# Fitting a helical minibinder to OmpA

An asparagine in a surface loop, between an isoleucine and a serine, was the landmark of this site on the major outer membrane protein OmpA from Bacteroidales. The loop offered backbone groups for hydrogen bonding, and a neighboring helix mixed basic side chains with hydrophobic ones.

Target sequence: MVVEQPKPAPVVEQPQPKKEVVVEPMKQNIFFAINSAKIQDDQQSKIASLVDYMEKHPAAKVSVTGYADVDTGNPRINSKLSEKRANNVAEALKAKGIAADRIKVDYKGDTVQPYNTPKENRVSICIAE

Starting minibinder, 78 residues: MSVAERLAEIFRQIDELAQAFMDAGMYEEAYELYEQFLEMLAEFEEELSDEELNWYDRVLDRRMRRYRRKIEEARRRQ

The predicted pose of the binder on its target:
């Protein structure tokens, strides 16, 4: 008498632990002319990219840090300038609908030189993540 | 006279005087004149076009960096 072997139960695939989605940070350098905190027209697409990122990632926050090059001006001018550069970017983001509590503002004057050339240090560095 | 035209005239005068200071070896005095102009530029930047600001960027970047280097070289010789 052949005993009918039961079919193996379908293997229920155990749920794999979901990998946390790694959201790549967005970095944008907003460059300025000497002793200027005006966001020029050729920098506006960078602002738009930050806004797009922040809208696509509702939990993301952006840090904006202002700088001035050490080779022009003086520490007093450069402290005020770096603050203005950071604030002007923050205001541009708010004007495009980014909530203020998602924007962290800082400034370093000429005390920190993030890049190797003076022109590159006339900058607000924006990191959205 | 527009603010932009006024600033350009002031810059021309400052630049001429700064060159005279440089010719006399008075590098710090020349640099201070450009610092004073930078403060005016910052105060009135909204009155200037991007093109006007970029012109000052090119001119002042080269002059102030060179003059700071000369000041530093002179101090090391002291």
């Amino acid at each position: 008498m052949v005993v009918e072997q039961p079919k193996p139960a379908p293997v229920v695939e155990q749920p794999q632990p979901k990998k946390e989605v790694v959201v790549e940070p967005m970095k944008q350098n907003i460059f300025f002319a000497i002793n200027s905190a005006k966001i020029q027209d050729d920098q506006q697409s960078k602002i738009a990219s930050l806004v797009d990122y922040m809208e696509k990632h509702p939990a993301a926050k952006v840090s904006v840090t202002g700088y001035a090059d050490v080779d022009t001006g003086n520490p007093r001018i450069n402290s005020k300038l770096s603050e203005k550069r950071a604030n002007n970017v923050a205001e541009a983001l708010k004007a495009k609908g980014i909530a203020a509590d998602r924007i962290k503002v800082d400034y370093k004057g000429d005390t920190v030189q993030p890049y190797n050339t003076p022109k590159e240090n006339r900058v607000s560095i924006c990191i959205a993540e | 006279m527009s603010v932009a035209e006024r600033l350009a005239e002031i810059f021309r005068q400052i630049d001429e005087l700064a060159q005279a200071f440089m010719d006399a070896g008075m590098y710090e005095e020349a640099y201070e004149l450009y610092e004073q102009f930078l403060e005016m530029l910052a105060e009135f930047e909204e009155e200037l076009s991007d093109e006007e600001l970029n012109w000052y960027d090119r001119v002042l970047d080269r002059r102030m960096r060179r003059y700071r280097r000369k000041i530093e070289e002179a101090r090391r010789r002291q």

All structures and outcomes were computed rather than measured, with each gain or loss reflecting how a structure prediction model judged the variant's interface. Every change was made in the binder and compared with the current lead, initially the starting design.

## 1. p.Glu45Arg

The change p.Glu45Arg brought a large predicted loss. In the binder's second helix, Glu45 had hydrogen-bonded to target Ser36 and the backbone of Ala37 and Lys38, and formed a salt bridge with Lys84. With arginine, the model could not place the binder reliably. A positive hydrogen-bond donor probably suited neither the backbone amides nor the nearby lysines.

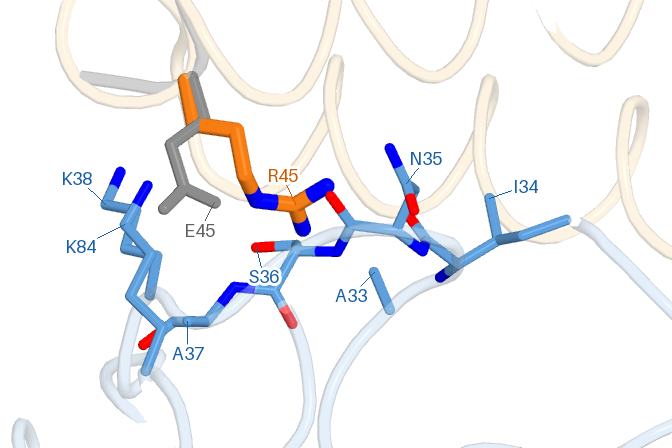
The p.Glu45Arg variant is laid onto the earlier pose, with the old side chain gray, the new one orange and target residues, including Ser36, Ala37, Lys38 and Lys84, blue. In every panel, a dashed line is a polar contact in that particular model; some don't hold up in repeat predictions, and the text doesn't count them.

## 2. p.Asn54Phe

In the third helix, p.Asn54Phe was computed to be strongly unfavorable. Asn54 had made a hydrogen bond to target Gln40, which a phenyl ring cannot do. No dependable complex emerged, so the missing bond and the added bulk both remained possible causes.

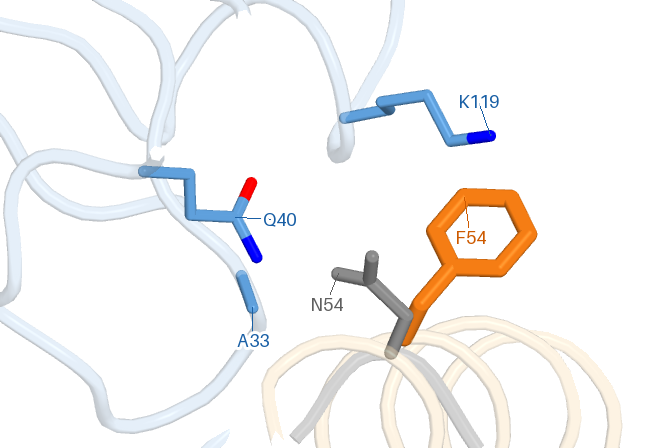
The change p.Asn54Phe is shown with target Ala33, Gln40 and Lys119.

## 3. p.Glu45Gln

The p.Glu45Gln candidate was less likely to bind, by the model, and its placement was uncertain. Glutamine keeps the length of glutamate but lacks the charge that had paired with target Lys84. The result suggested that shape and polarity alone were insufficient here.

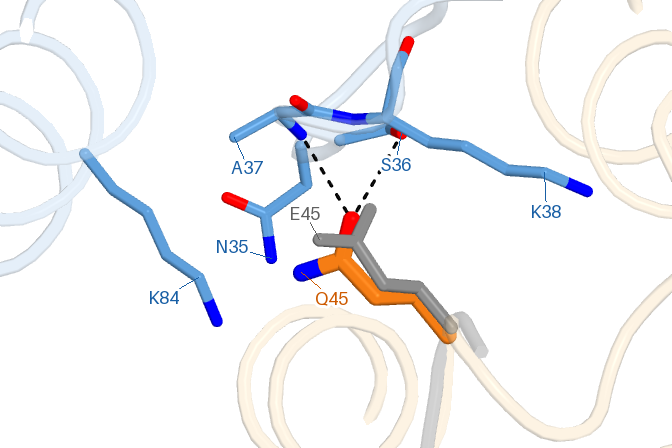
Target Ser36, Ala37, Lys38 and Lys84 are drawn around p.Glu45Gln.

## 4. p.Arg68Pro

A predicted loss followed p.Arg68Pro. Arg68 had rested against target Asp71 and hydrogen-bonded to the backbone of Asp71 and Gly73. Proline cannot donate such bonds and tends to disrupt helices, and either effect might explain why the model found no convincing arrangement.

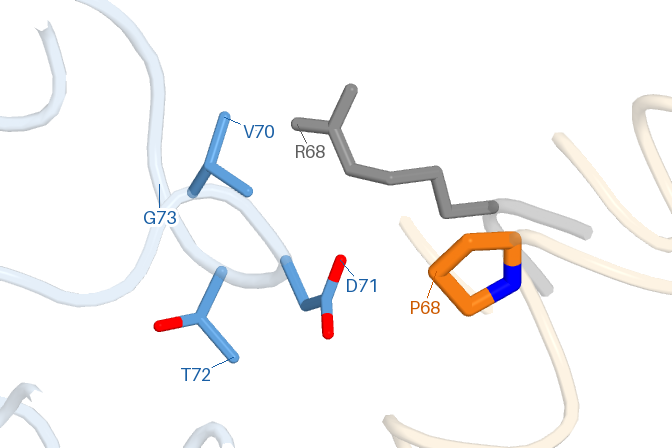
The change p.Arg68Pro appears beside target Val70, Asp71, Thr72 and Gly73.

## 5. p.Asp57Glu

Lengthening an acid in the third helix, p.Asp57Glu, was computed to be unfavorable. Glu57 preserved the contacts with target Ala33 and Ile34 and the salt bridge to Arg122, but lost the bridge to Lys119 and the hydrogen bond to the Ile34 backbone. Binder Glu35, Glu45 and Asp61 also lost some packing. The extra methylene probably carried the carboxylate out of position.

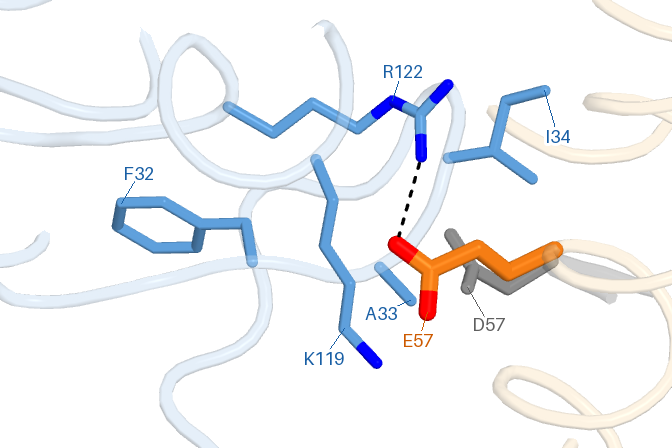
The change p.Asp57Glu is shown with target Ala33, Ile34, Lys119 and Arg122.

## 6. p.Asp50His

With p.Asp50His, the design was much less likely to bind, by the model. Near the start of the third helix, Asp50 had paired with target Lys38, touched Gln40 and hydrogen-bonded to the backbone of Asp41, despite that residue's like charge. The histidine variant had no reliable placement, suggesting that these attractions had outweighed any repulsion.

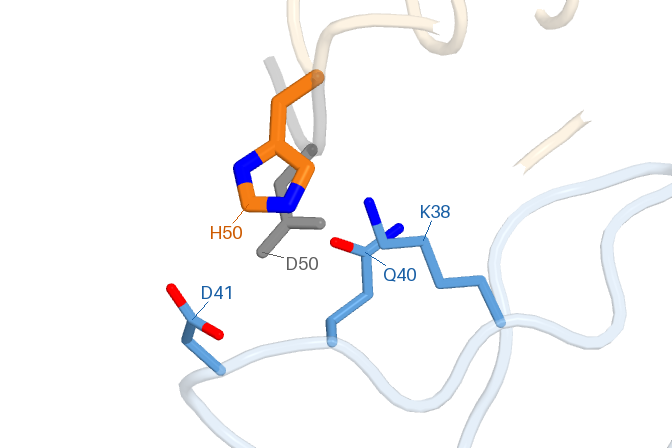
Target Lys38, Gln40 and Asp41 are drawn near p.Asp50His.

## 7. p.Arg65Tyr and p.Arg68Thr

Together, p.Arg65Tyr and p.Arg68Thr gave a predicted loss. Arg65 had lain against target Asp71 and Pro118, while Arg68 had reached the backbone of Asp71 and Gly73. Neither replacement kept a consistent contact, and binder Glu35 and Asp61 lost packing as well. The cost could not be divided between the two changes.

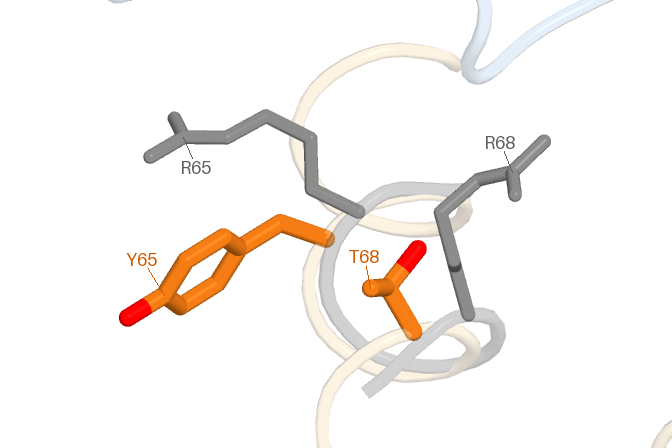
The changes p.Arg65Tyr and p.Arg68Thr are shown with the old binder laid onto the new pose and no target residue near enough to draw.

## 8. p.Glu35Lys

The charge reversal p.Glu35Lys was computed to be highly unfavorable. From the second helix, Glu35 had touched and hydrogen-bonded to target Asn74. Lysine left the binding geometry unresolved, perhaps because it cannot accept that bond and brought positive charge toward target Arg76.

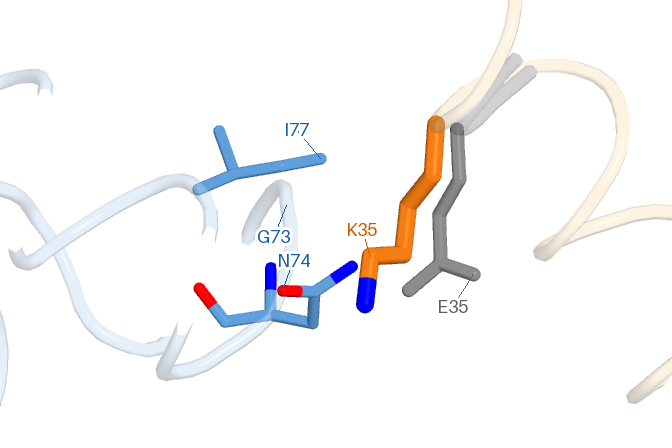
The p.Glu35Lys variant is laid onto the earlier pose beside target Gly73, Asn74 and Ile77.

## 9. p.Ala42Glu and p.Glu45Gln

Combining p.Ala42Glu with p.Glu45Gln produced a predicted loss. Ala42 had only grazed target Asn35 and Lys84, whereas Glu45 had engaged both the loop and Lys84. The pair effectively moved a negative charge one helical turn. No trustworthy complex resulted, and the new acid apparently could not stand in for the old one.

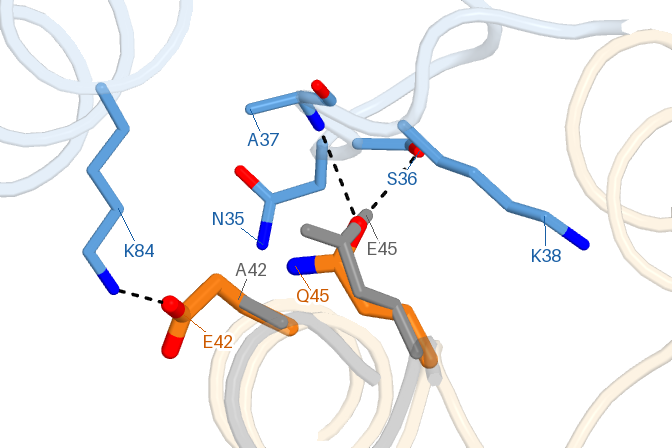
The changes p.Ala42Glu and p.Glu45Gln appear with target Asn35, Ser36, Lys38 and Lys84.

## 10. p.Ala42Leu

The change p.Ala42Leu brought a large predicted gain. Where alanine had scarcely reached the target, leucine packed against Ser36, Leu81 and Lys84. It probably filled space between the target's loop and helix, where Leu81 and the hydrocarbon stem of Lys84 offered nonpolar surface. This candidate became the current lead.

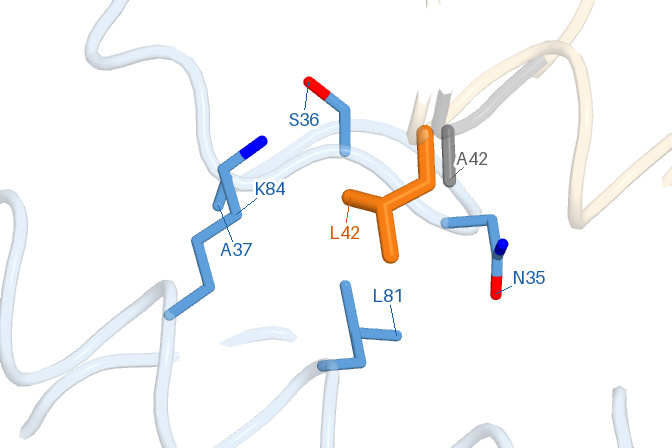
Target Asn35, Ser36, Leu81 and Lys84 are drawn around p.Ala42Leu.

## 11. p.Leu38Met and p.Leu42Ile

The candidate carrying p.Leu38Met and p.Leu42Ile was far less likely to bind, by the model. Met38 still touched target Asn35, but exchanged Ile34 for Thr72 and Gly73 and lost the hydrogen bond from its own backbone to Asn35. Ile42 kept target Leu81 and made a backbone hydrogen bond to Lys84, but packed against Asn35 instead of Ser36 and Lys84. Binder Arg65 also left target Pro118. Both replacements were hydrophobic, so shape seemed to matter, although neither was tested alone.

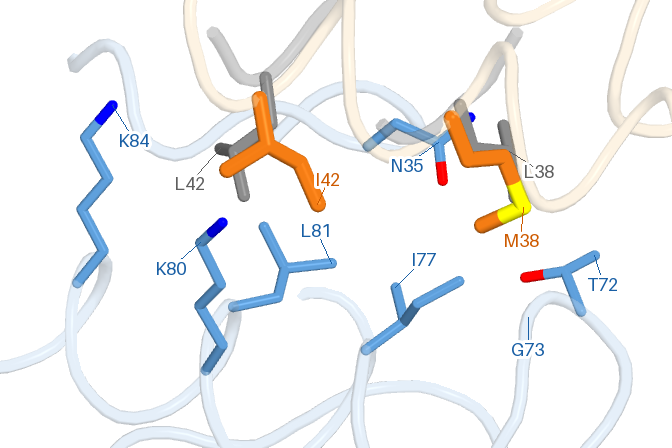
The changes p.Leu38Met and p.Leu42Ile are shown with target Asn35, Thr72, Gly73, Leu81 and Lys84.

## 12. p.Leu41Lys

In the second helix, p.Leu41Lys was computed to be favorable. Leu41 had merely brushed target Ile34 and Asn35, whereas lysine hydrogen-bonded to the Asn35 backbone. A flexible donor plausibly made better use of this polar edge.

The binder also shifted. Its Tyr31 gained a hydrogen bond to target Asn74, and its Glu35 gained packing and a salt bridge with Arg76. In exchange, binder Leu38 lost its backbone bond to Asn35, Leu42 its contact with Ser36, and Glu45 its packing against Ala37. The gain may therefore have come from the whole rearrangement. Lys41 joined Leu42 in the current lead.

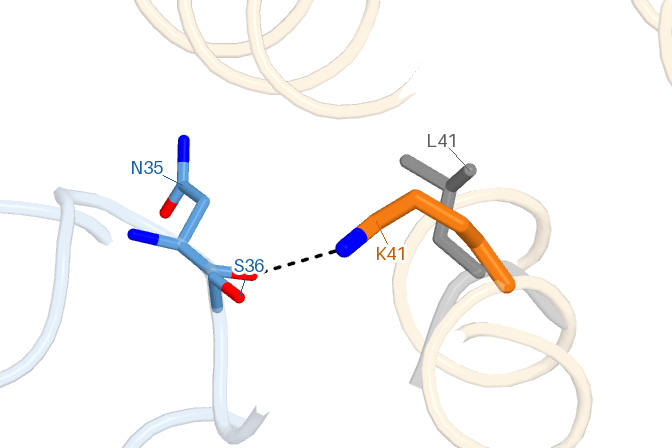
The change p.Leu41Lys appears beside target Asn35 and Ser36, with the old binder laid onto the new pose.

## 13. p.Arg65Tyr

On its own, p.Arg65Tyr caused a large predicted loss. In the current lead, Arg65 only skimmed target Asp71 and Thr72, and tyrosine made no lasting contact. Binder Glu35 lost its packing against target Arg76, but the local contacts did little to explain so large an effect.

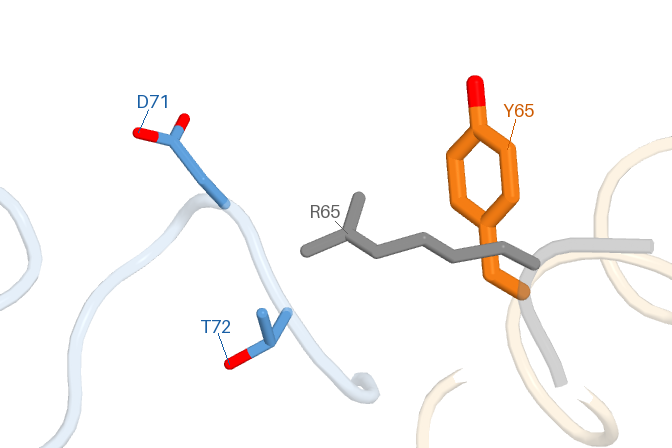
Target Asp71 and Thr72 are drawn near p.Arg65Tyr.

## 14. p.Met64Ile

By the model, p.Met64Ile made binding much less likely. A faint contact with target Gly73 gave way to an equally faint one with Asn35. Meanwhile, binder Glu35, Leu38 and Glu39 lost packing against target Arg76, Ile77 and Lys80, respectively. A branched residue in the third helix may have altered how the second helix sat on the target.

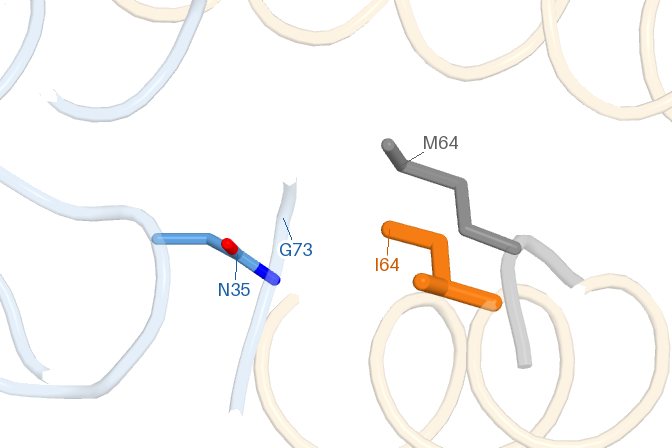
The change p.Met64Ile is shown with target Asn35 and Gly73.

## 15. p.Arg65Leu

The change p.Arg65Leu was computed to be strongly unfavorable. Arginine's light touch on target Asp71 and Thr72 was replaced by no persistent contact. Binder Tyr31 lost its bond to target Asn74, and Glu35 its packing against Arg76. Taken with the tyrosine result, this hinted that arginine's reach or charge helped to orient the binder.

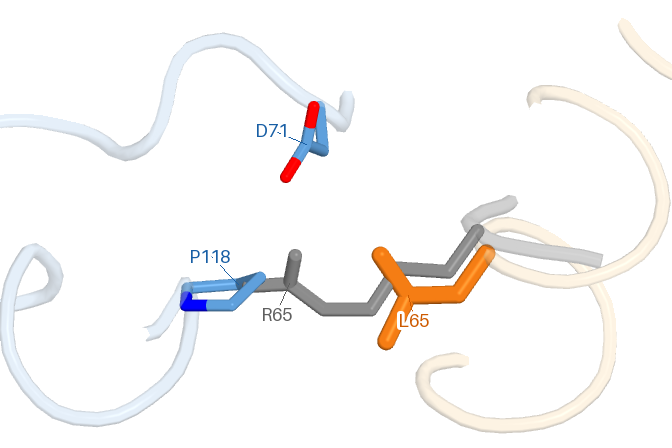
The change p.Arg65Leu appears with target Asp71 and Pro118, the old binder being laid onto the new pose.

## 16. p.Leu60Met

A large predicted loss accompanied p.Leu60Met in the third helix. Both side chains made only marginal contact with target Asn35, and binder Glu35 again lost packing against Arg76. These contacts left the size of the loss unexplained.

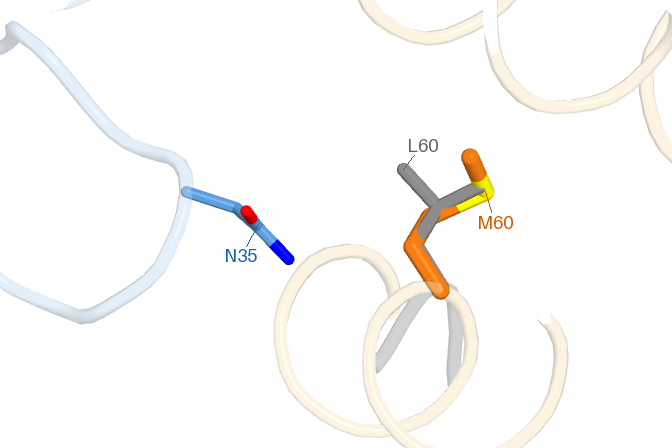
Target Asn35 is drawn beside p.Leu60Met.

## 17. p.Asp57Asn and p.Arg68Gln

With p.Asp57Asn and p.Arg68Gln, the design was more likely to bind, by the model. Asn57 kept aspartate's packing against target Ile34 and Asn35 and the bond from its own backbone to Asn35. Gln68 kept arginine's bond to the target Gly73 backbone. Elsewhere, binder Leu42 regained target Ser36, and Arg65 formed a hydrogen bond to Thr72.

Asp57 had already lost its original salt bridges in the current lead, so neutral amides may have sufficed at both positions. Neither change could be credited separately, and both were carried forward.

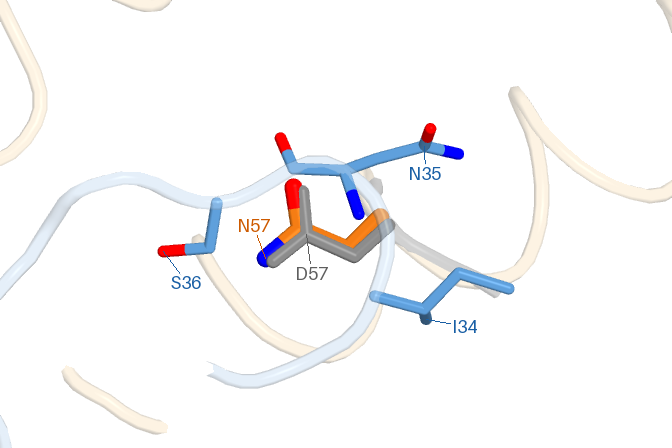
The change p.Asp57Asn is shown with target Ile34, Asn35 and Ser36.

## The final design and what this target favored

Candidate 17 was the best design overall, combining p.Leu41Lys, p.Ala42Leu, p.Asp57Asn and p.Arg68Gln for a large predicted gain over the start. Its interface was modelled with confidence.

Final sequence: MSVAERLAEIFRQIDELAQAFMDAGMYEEAYELYEQFLEMKLEFEEELSDEELNWYNRVLDRRMRRYQRKIEEARRRQ

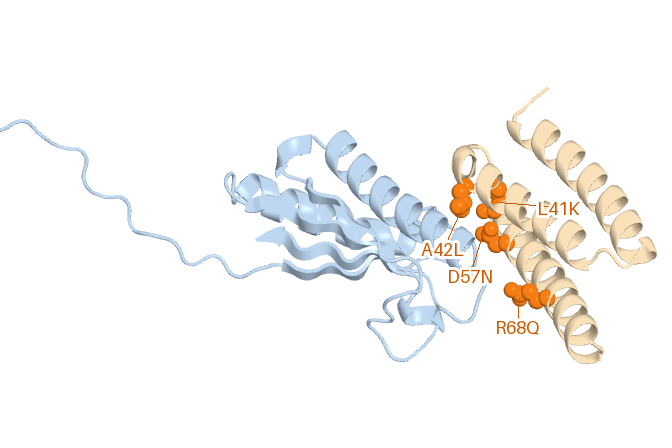
The final complex shows the target in pale blue and the binder in pale orange, with side chains that differ from the start as orange spheres.

The predictions favored a second helix with a hydrophobic center and acidic surroundings. Binder Leu38 lay against target Asn35 and Ile77, and Leu42 against Ser36 and Leu81. Around them, Glu35, Glu39 and Glu43 met the target's basic Arg76, Lys80 and Lys84. The target loop from Asn35 to Lys38 was best served by a donor such as lysine at binder position 41 and by carboxylates at 45 and 50. Farther along the third helix, the model preferred Asn54, a short polar residue at 57, arginine at 65 and a side chain at 68 able to donate a hydrogen bond to the target backbone.

The predictions disfavored positive charge at binder positions 35 and 45, removal of the acid at 45 or 50, phenylalanine at 54, tyrosine or leucine at 65, and proline at 68. They also argued against treating hydrophobic residues as interchangeable, whether in the Leu38 and Leu42 pair or at Leu60 and Met64, which by then hardly met the target.